The target was an ACT domain-containing protein from Methanonatronarchaeia, and the binder was a nanobody. The site spanned the end of a helix, neighbouring strands and their loops, and mixed charged with nonpolar side chains.

Target sequence: MKLVKQVSVFLKNQPGELARLFKEIDDGGIDVSAFEIAEAGDFGVIRLITPEPERLKQKLGASDYTVSEVRVISINSGDVSRASAILGRSDINIEYAYSACHIDGENRVIMKVDDPEAGLNAIKK

Starting nanobody: EVQLVESGGGLVQTGDSLRLSCAASGSNLGNYRVAWFRQAPGKQRELVARVRSGGLTYYADFAKVRFTISRDTAKQTVYLQMSSLRPEDTAVYYCAVAGIDGYYWGQGTQVTVSS

Predicted starting complex, target first:
């Protein structure tokens, strides 16, 4: 388990916008390891995990996308119950989570927590 | 842990062809996104080509015509077939497997193309 960068991209909630985004990513030769879409009214937030977060930000920024990044925790899916209990006892809030299949040959869960470094340290014990 | 071993590099002349091989010890490459990168002296490592588990390929612009990436599912081996080699193709070529936030790298194999 480890801290990883998540790149978030804001898109209008319109037909074809996701396809356009992935075409830009594919044209840049950038792998996407996992993603999810969170609806925010007239916009969607696309959360992306990639082996090349800096290249992804640069490529998308050059194409006039609004992008941001945060640190998230990557854990094995078999550890979710234990990790969530530890985080709760440590007063560390889980803001959201999503699945990522077959990364590094393992099923993983991505967790955004309010204190990523403290959260990871607590789970590793 | 994935351990990657490249082979097939060497000294060749302009116009020659060369096939690089990548194999993993202790793991099956079938479910991974596998890529070839290269790094020339004094330059940053750059993507050459990648293949996904479903066989879908991507090539950098410089590689689209002259290089072919492929996967042999029976041997669990990924190849980079390089044709019409030029001196600017001289580099260390790395096999890589995509992880969550980075790549697992092999040791690299040297390709040197003389004029």
């Amino acid at each position: 388990m480890k801290l990883v960068k998540q790149v978030s991209v804001f898109l209008k909630n319109q037909p074809g916008e996701l396809a356009r985004l992935f075409k830009e990513i594919d044209d840049g030769g950038i792998d996407v390891s996992a993603f999810e879409i969170a609806e925010a009214g007239d916009f969607g937030v696309i959360r992306l995990i990639t082996p090349e977060p800096e290249r992804l930000k640069q490529k998308l920024g050059a194409s006039d996308y609004t992008v941001s990044e945060v640190r998230v925790i990557s854990i094995n899916s078999g550890d979710v119950s234990r990790a969530s209990a530890i985080l709760g006892r440590s007063d560390i809030n889980i803001e959201y989570a999503y699945s990522a299949c077959h990364i590094d040959g393992e099923n993983r869960v991505i967790m955004k927590v309010d204190d990523p470094e403290a959260g990871l340290n607590a789970i590793k014990k | 842990e994935v351990q990657l071993v490249e082979s097939g590099g060497g000294l060749v002349q302009t116009g020659d062809s060369l096939r690089l091989s990548c194999a993993a010890s202790g793991s099956n490459l079938g479910n991974y996104r596998v890529a070839w990168f290269r790094q020339a002296p004094g330059k940053q490592r750059e993507l050459v080509a990648r293949v996904r588990s479903g066989g879908l390929t991507y090539y950098a612009d410089f590689a689209k015509v002259r290089f072919t990436i492929s996967r042999d599912t029976a041997k669990q081996t990924v190849y980079l077939q390089m044709s019409s080699l030029r001196p600017e193709d001289t580099a260390v070529y790395y096999c890589a497997v995509a992880g969550i936030d980075g790549y697992y790298w092999g040791q690299g194999t040297q390709v040197t193309v003389s004029s």

All structures and outcomes here came from computation, so they are plausible predictions that no experiment has checked. Residues are numbered sequentially along each chain, without an antibody numbering scheme.

The starting nanobody was the first baseline, the running best against which variants were compared. In CDR1, Arg33 hydrogen-bonded to the backbone of target Val32. In CDR2, Arg50 and Arg52 formed salt bridges with target Asp31 and Asp26, respectively, while Tyr58 lay over target Asp27, Gly28 and Gly29. CDR3 reached target Lys2, Val4, Asp31, Ser33, Pro51 and Glu52.

D101G, in CDR3, was predicted to leave binding about the same. Asp101 had paired with target Lys2 and rested against Val4, whereas glycine only grazed that area. Binder Ile100 gained contact with target Ile110, perhaps offsetting the lost salt bridge. The edit was not kept.

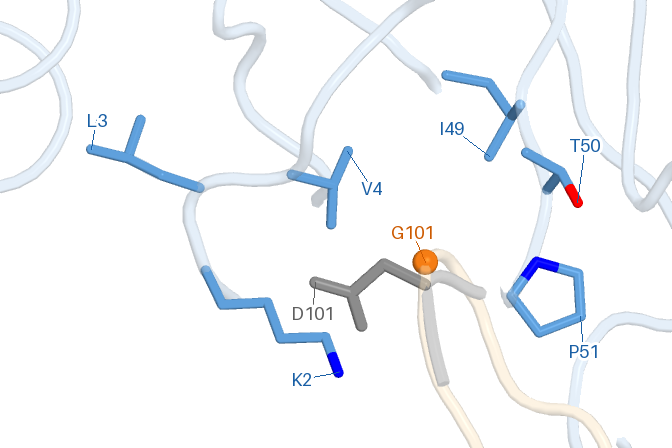
D101G, with the old residue in gray, the new one in orange and target residues including Lys2, Val4 and Pro51 in blue. In every panel, a dashed line is a polar contact in that particular model; the text follows the consensus of the predictions, so the two can differ.

G99S made no appreciable difference to predicted binding and was set aside. Serine preserved the backbone hydrogen bond to target Ser33, suggesting room for a small side chain here in CDR3. Target Asp31 gained a salt bridge with binder Arg52 but lost its hydrogen bond with binder Tyr103.

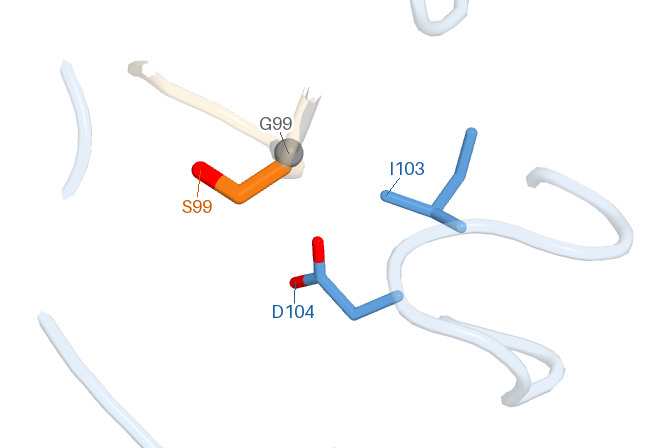
G99S beside target Ile103 and Asp104.

The variant combining G99Q and D101T was predicted to bind more weakly. The original residues had bonded to target Ser33 and Lys2, respectively. No reliable pose emerged for the variant, so its contacts could not explain the loss.

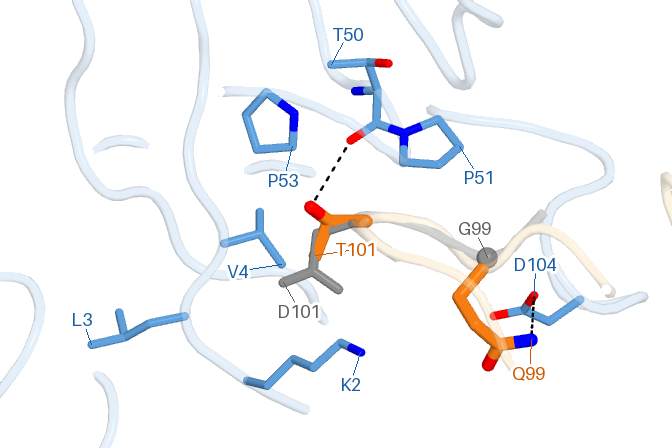
G99Q and D101T with target Lys2, Val4, Pro51 and Asp104.

Y103S with Y104K, both in CDR3, was predicted to impair binding severely. Tyr103 had hydrogen-bonded to target Asp31 and lain against Pro51 and Glu52, while Tyr104 only brushed target Asp104. Losing the Tyr103 ring was a plausible cause, but the variant's placement was uncertain and the edits were not separated.

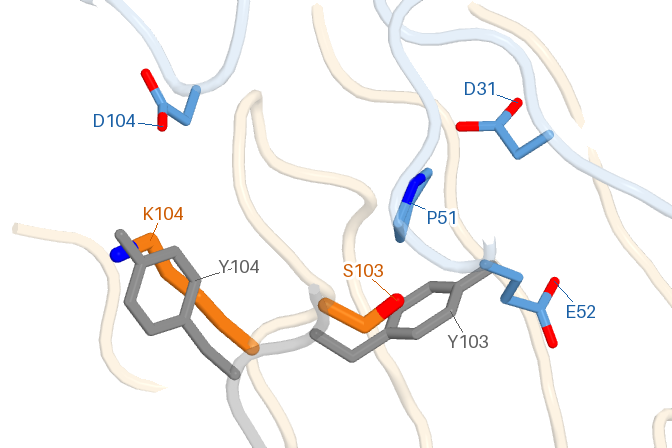
Y103S and Y104K with target Asp31, Pro51, Glu52 and Asp104.

Together, R33L and G99I were predicted to weaken binding. Leu33 touched target Asp31 but could not reproduce arginine's hydrogen bond to the Val32 backbone, and Ile99 lost the backbone bond to target Ser33. Nonpolar side chains may have left this polar stretch short of partners.

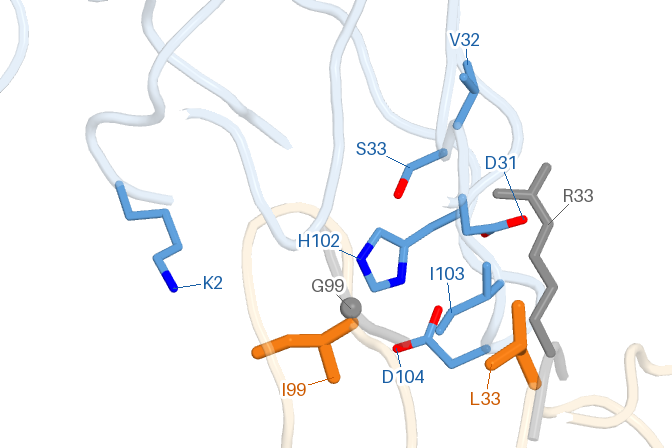
R33L and G99I near target Asp31, Val32, Ser33 and His102.

A98N, in CDR3, left predicted binding essentially unchanged. Alanine had made little contact, whereas asparagine hydrogen-bonded to target Asp31 and Ser33, met Pro51 and formed a backbone bond with Asp104. Binder Gly99 and Tyr103 lost their own bonds to target Ser33 and Asp31, so the gains may have been largely an exchange of partners. The baseline stood.

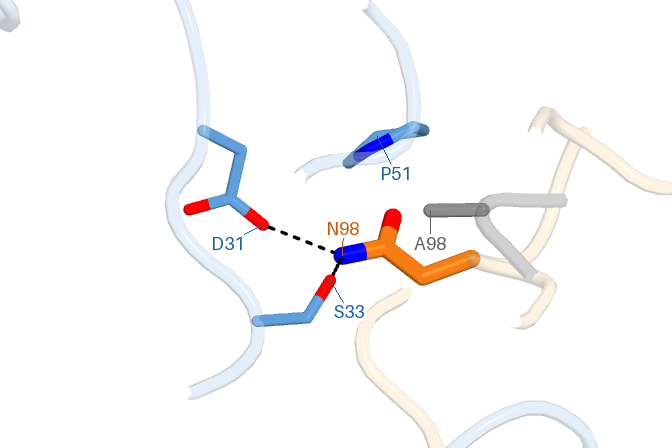
A98N with target Asp31, Ser33 and Pro51.

The variant carrying Y32L and I100L was predicted to bind more tightly. In CDR1, Tyr32 had scarcely reached target Asp104, but Leu32 settled against Ile103. In CDR3, Leu100 retained the backbone bond to target Ser33 and added packing against Ile49. Binder Arg33 and Arg52 also gained bonds to target Ser33 and Asp31, respectively. Better nonpolar fit was a likely reason, though neither edit could be credited alone. Both entered the baseline.

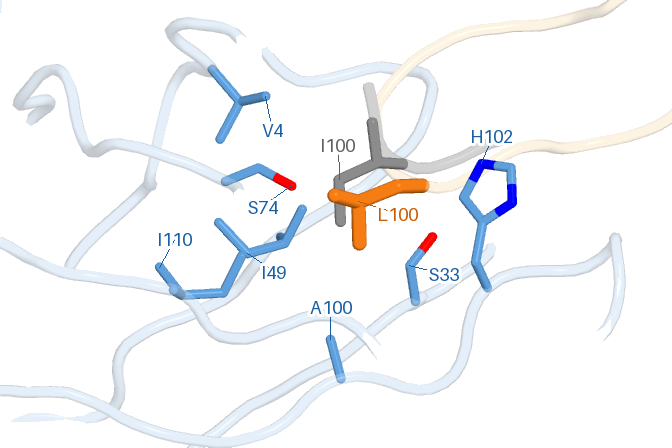
I100L among target Val4, Ser33, Ile49 and His102.

D101L plus Y103H was predicted to bind far more weakly than this new baseline. The edits removed the charge that paired with target Lys2 and the tyrosine that covered target Pro51 and hydrogen-bonded to Glu52. The new residues could not be placed with confidence.

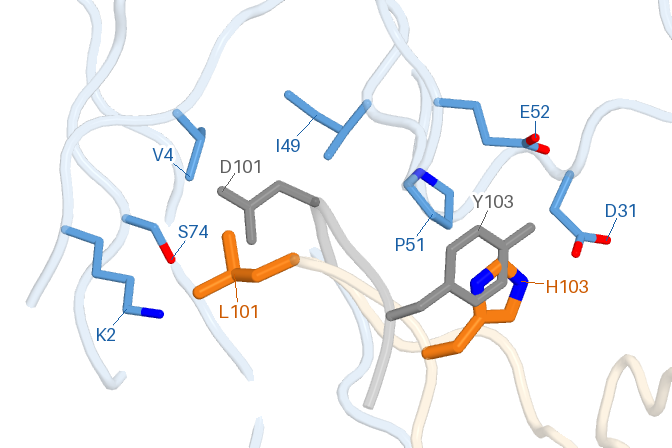
D101L and Y103H with target Lys2, Val4, Pro51 and Glu52.

Pairing A98Y with Y103Q was also predicted to impair binding greatly. Ala98 had sat lightly by target Asp31 and Pro51. A tyrosine there might have crowded the interface while glutamine gave up the ring against target Pro51 and Glu52, but there was no dependable pose to confirm this.

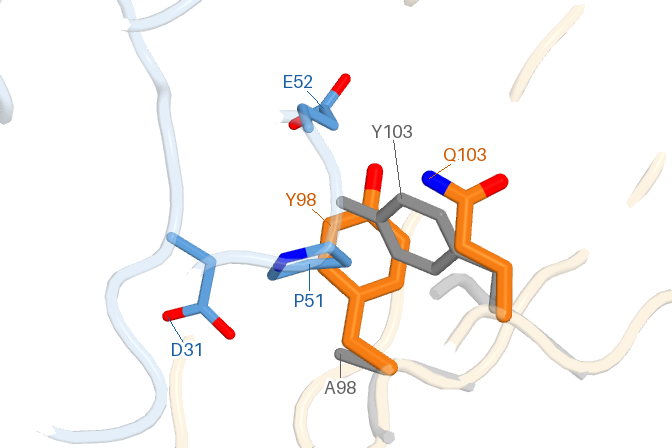
A98Y and Y103Q near target Asp31, Pro51 and Glu52.

With A98M and Y104K, the nanobody was predicted to bind more weakly. Methionine added packing against target Asp31 and Pro51, but lysine found no stable partner where Tyr104 had rested on target His102 and Ile103. Binder Leu32 lost target Ile103 as binder Leu100 picked it up, and binder Arg33 released target Ser33. The losses apparently outweighed the gains.

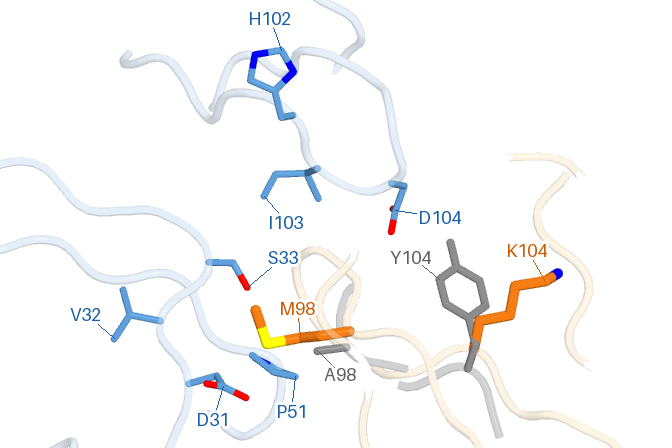
A98M and Y104K with target Asp31, Pro51, His102 and Ile103.

L100A with D101N was predicted to impair binding. Leucine's contact with target Ile49 and aspartate's salt bridge with Lys2 disappeared, and the pose shifted, with the new residues engaging target Val4, Lys5 and Thr50. Binder Leu32, Val97 and Tyr104 lost packing at target His102 and Ile103, suggesting that the original pair had helped position the nanobody.

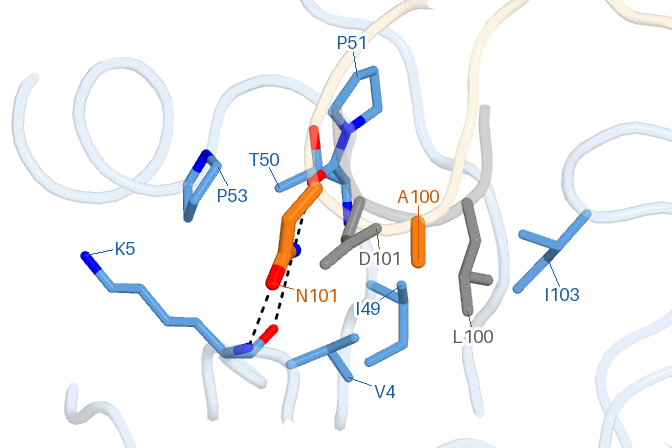
L100A and D101N beside target Val4, Lys5, Ile49 and Thr50.

V97W and D101Y together gave much weaker predicted binding. Val97, in CDR3, had leaned on target Ile103, and Asp101 had paired with target Lys2. Two large rings may have been hard to accommodate, although the pose was too uncertain to tell.

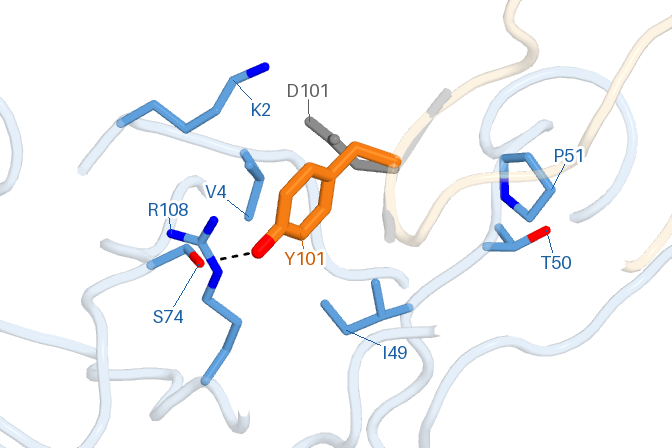
D101Y with target Lys2, Val4, Ile49 and Pro51.

R33N combined with Y58F was predicted to improve binding. Asn33 only skimmed the target where arginine had engaged Asp31 and Ser33. Phe58 stayed over target Gly28 and Gly29, whose exposed backbone suits a flat ring, but lost the hydrogen bond to Asp27. These local losses did not explain the improvement, which may have arisen elsewhere: binder Val2, Ser27 and Leu56 gained contacts with target Asp104, Ile103 and Asp26, respectively, even as binder Arg52, Leu100 and Asp101 gave some up. Both edits were carried forward.

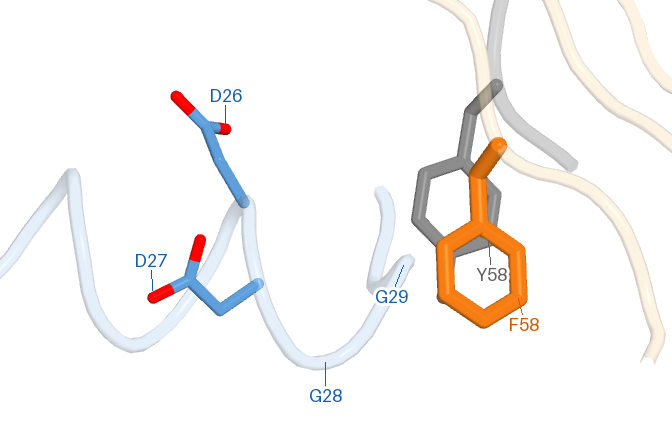
Y58F over target Asp26, Asp27, Gly28 and Gly29.

The R50Y and F58N variant was predicted to bind more weakly. Tyr50 still touched target Gly29 but lacked arginine's hydrogen bond to that backbone and its salt bridge with Asp31. Asn58 traded packing on the target glycines for a bond to the Asp26 backbone. A looser hold on this turn was a possible cause.

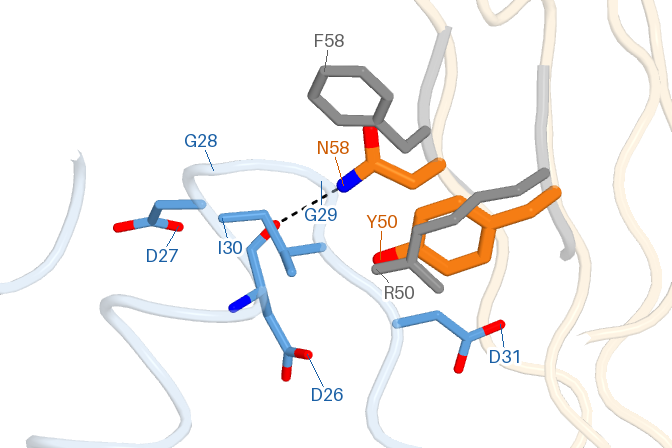
R50Y and F58N along target Asp26 through Asp31.

N33Y with Y103W was predicted to impair binding sharply. Tyr33 gained packing against target Asp31. Trp103 still covered target Pro51 and Glu52 but lost the hydrogen bonds that tyrosine made to Asp31 and Glu52, and binder Val2 left target Asp104. This hinted that the Tyr103 hydroxyl mattered, though added bulk at binder position 33 could also have contributed.

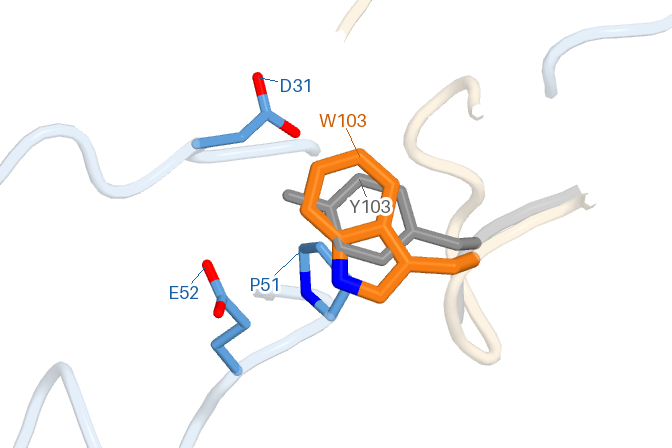
Y103W with target Asp31, Pro51 and Glu52.

R50N alone was predicted to make the nanobody bind more tightly, and it joined the baseline. Asparagine kept the hydrogen bond to the backbone of target Gly29 while shedding arginine's packing there and its salt bridge with Asp31. No new contact explained the gain. A short, less flexible side chain may have made the same backbone bond at lower cost, a bond that tyrosine had not supplied.

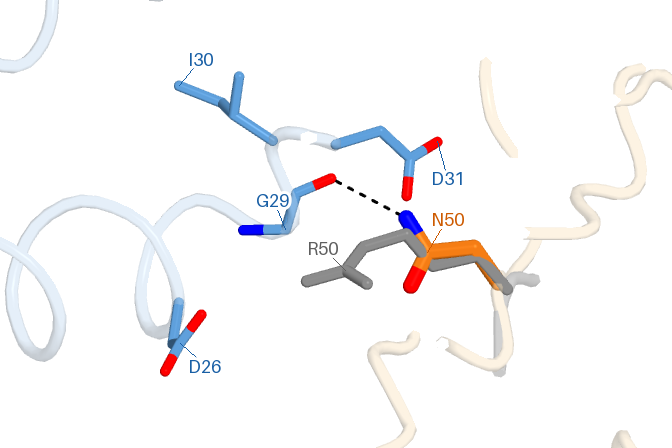
R50N beside target Gly29, Ile30 and Asp31.

A98V with G102E was predicted to bind about as tightly as the baseline and was not adopted. Valine touched target Asp31 and Pro51, as alanine by then did, and Glu102 formed a salt bridge with target Lys2 where glycine had contributed little. Hydrogen bonds elsewhere were both gained and lost, with no evident net benefit.

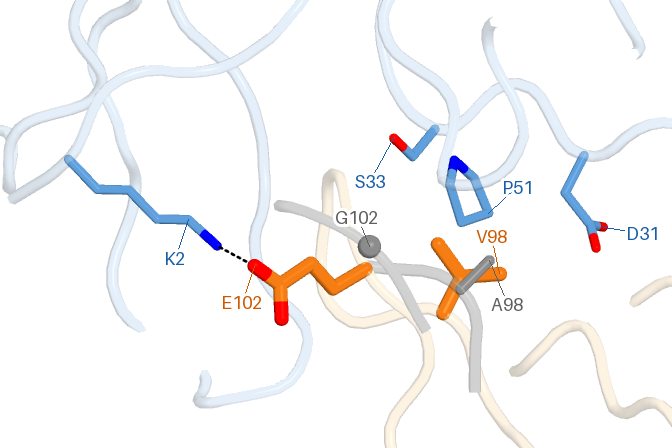
A98V and G102E with target Lys2, Asp31, Ser33 and Pro51.

The best design overall carried Y32L, R33N, R50N, Y58F and I100L. It was predicted to bind far more tightly than the starting nanobody, and its interface was modelled with confidence.

Final nanobody: EVQLVESGGGLVQTGDSLRLSCAASGSNLGNLNVAWFRQAPGKQRELVANVRSGGLTFYADFAKVRFTISRDTAKQTVYLQMSSLRPEDTAVYYCAVAGLDGYYWGQGTQVTVSS

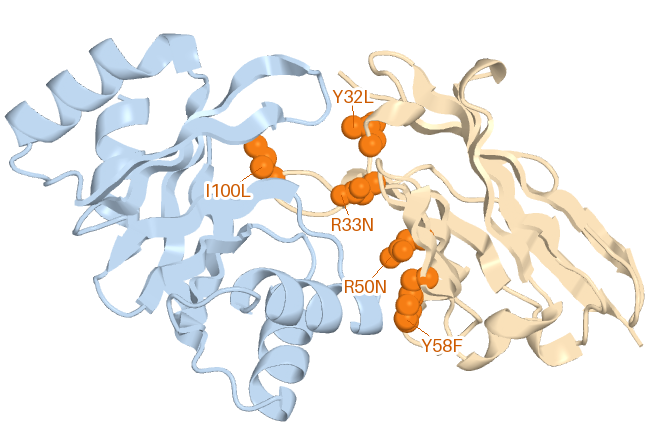
The final complex, with the target in pale blue, the binder in pale orange and side chains that differ from the start as orange spheres.

Against this target, the predictions favor nonpolar packing flanked by well-placed hydrogen bonds. Binder position 100 suits a leucine reaching target Ile49 and His102, while binder Val2, Leu32, Val97 and Tyr104 gather around target Ile103. Along target Asp26 to Val32, the favored arrangement has binder Arg52 pairing with the aspartate, an aromatic ring at 58 over the glycines, and compact asparagines at 33 and 50 bonding to backbone. Binder Tyr103 appears worth preserving for both its ring on target Pro51 and its hydroxyl near Asp31 and Glu52: every variant replacing it was predicted to bind much more weakly, although each carried a second edit.

The predictions also favor a small residue at binder position 99, and caution against bulky rings at 97 or 98 and lysine at 104, again on evidence from paired edits. Salt bridges alone are a poor guide, since removing one at binder position 101 or adding one at 102 came with little change, and giving one up at 50 came with tighter predicted binding.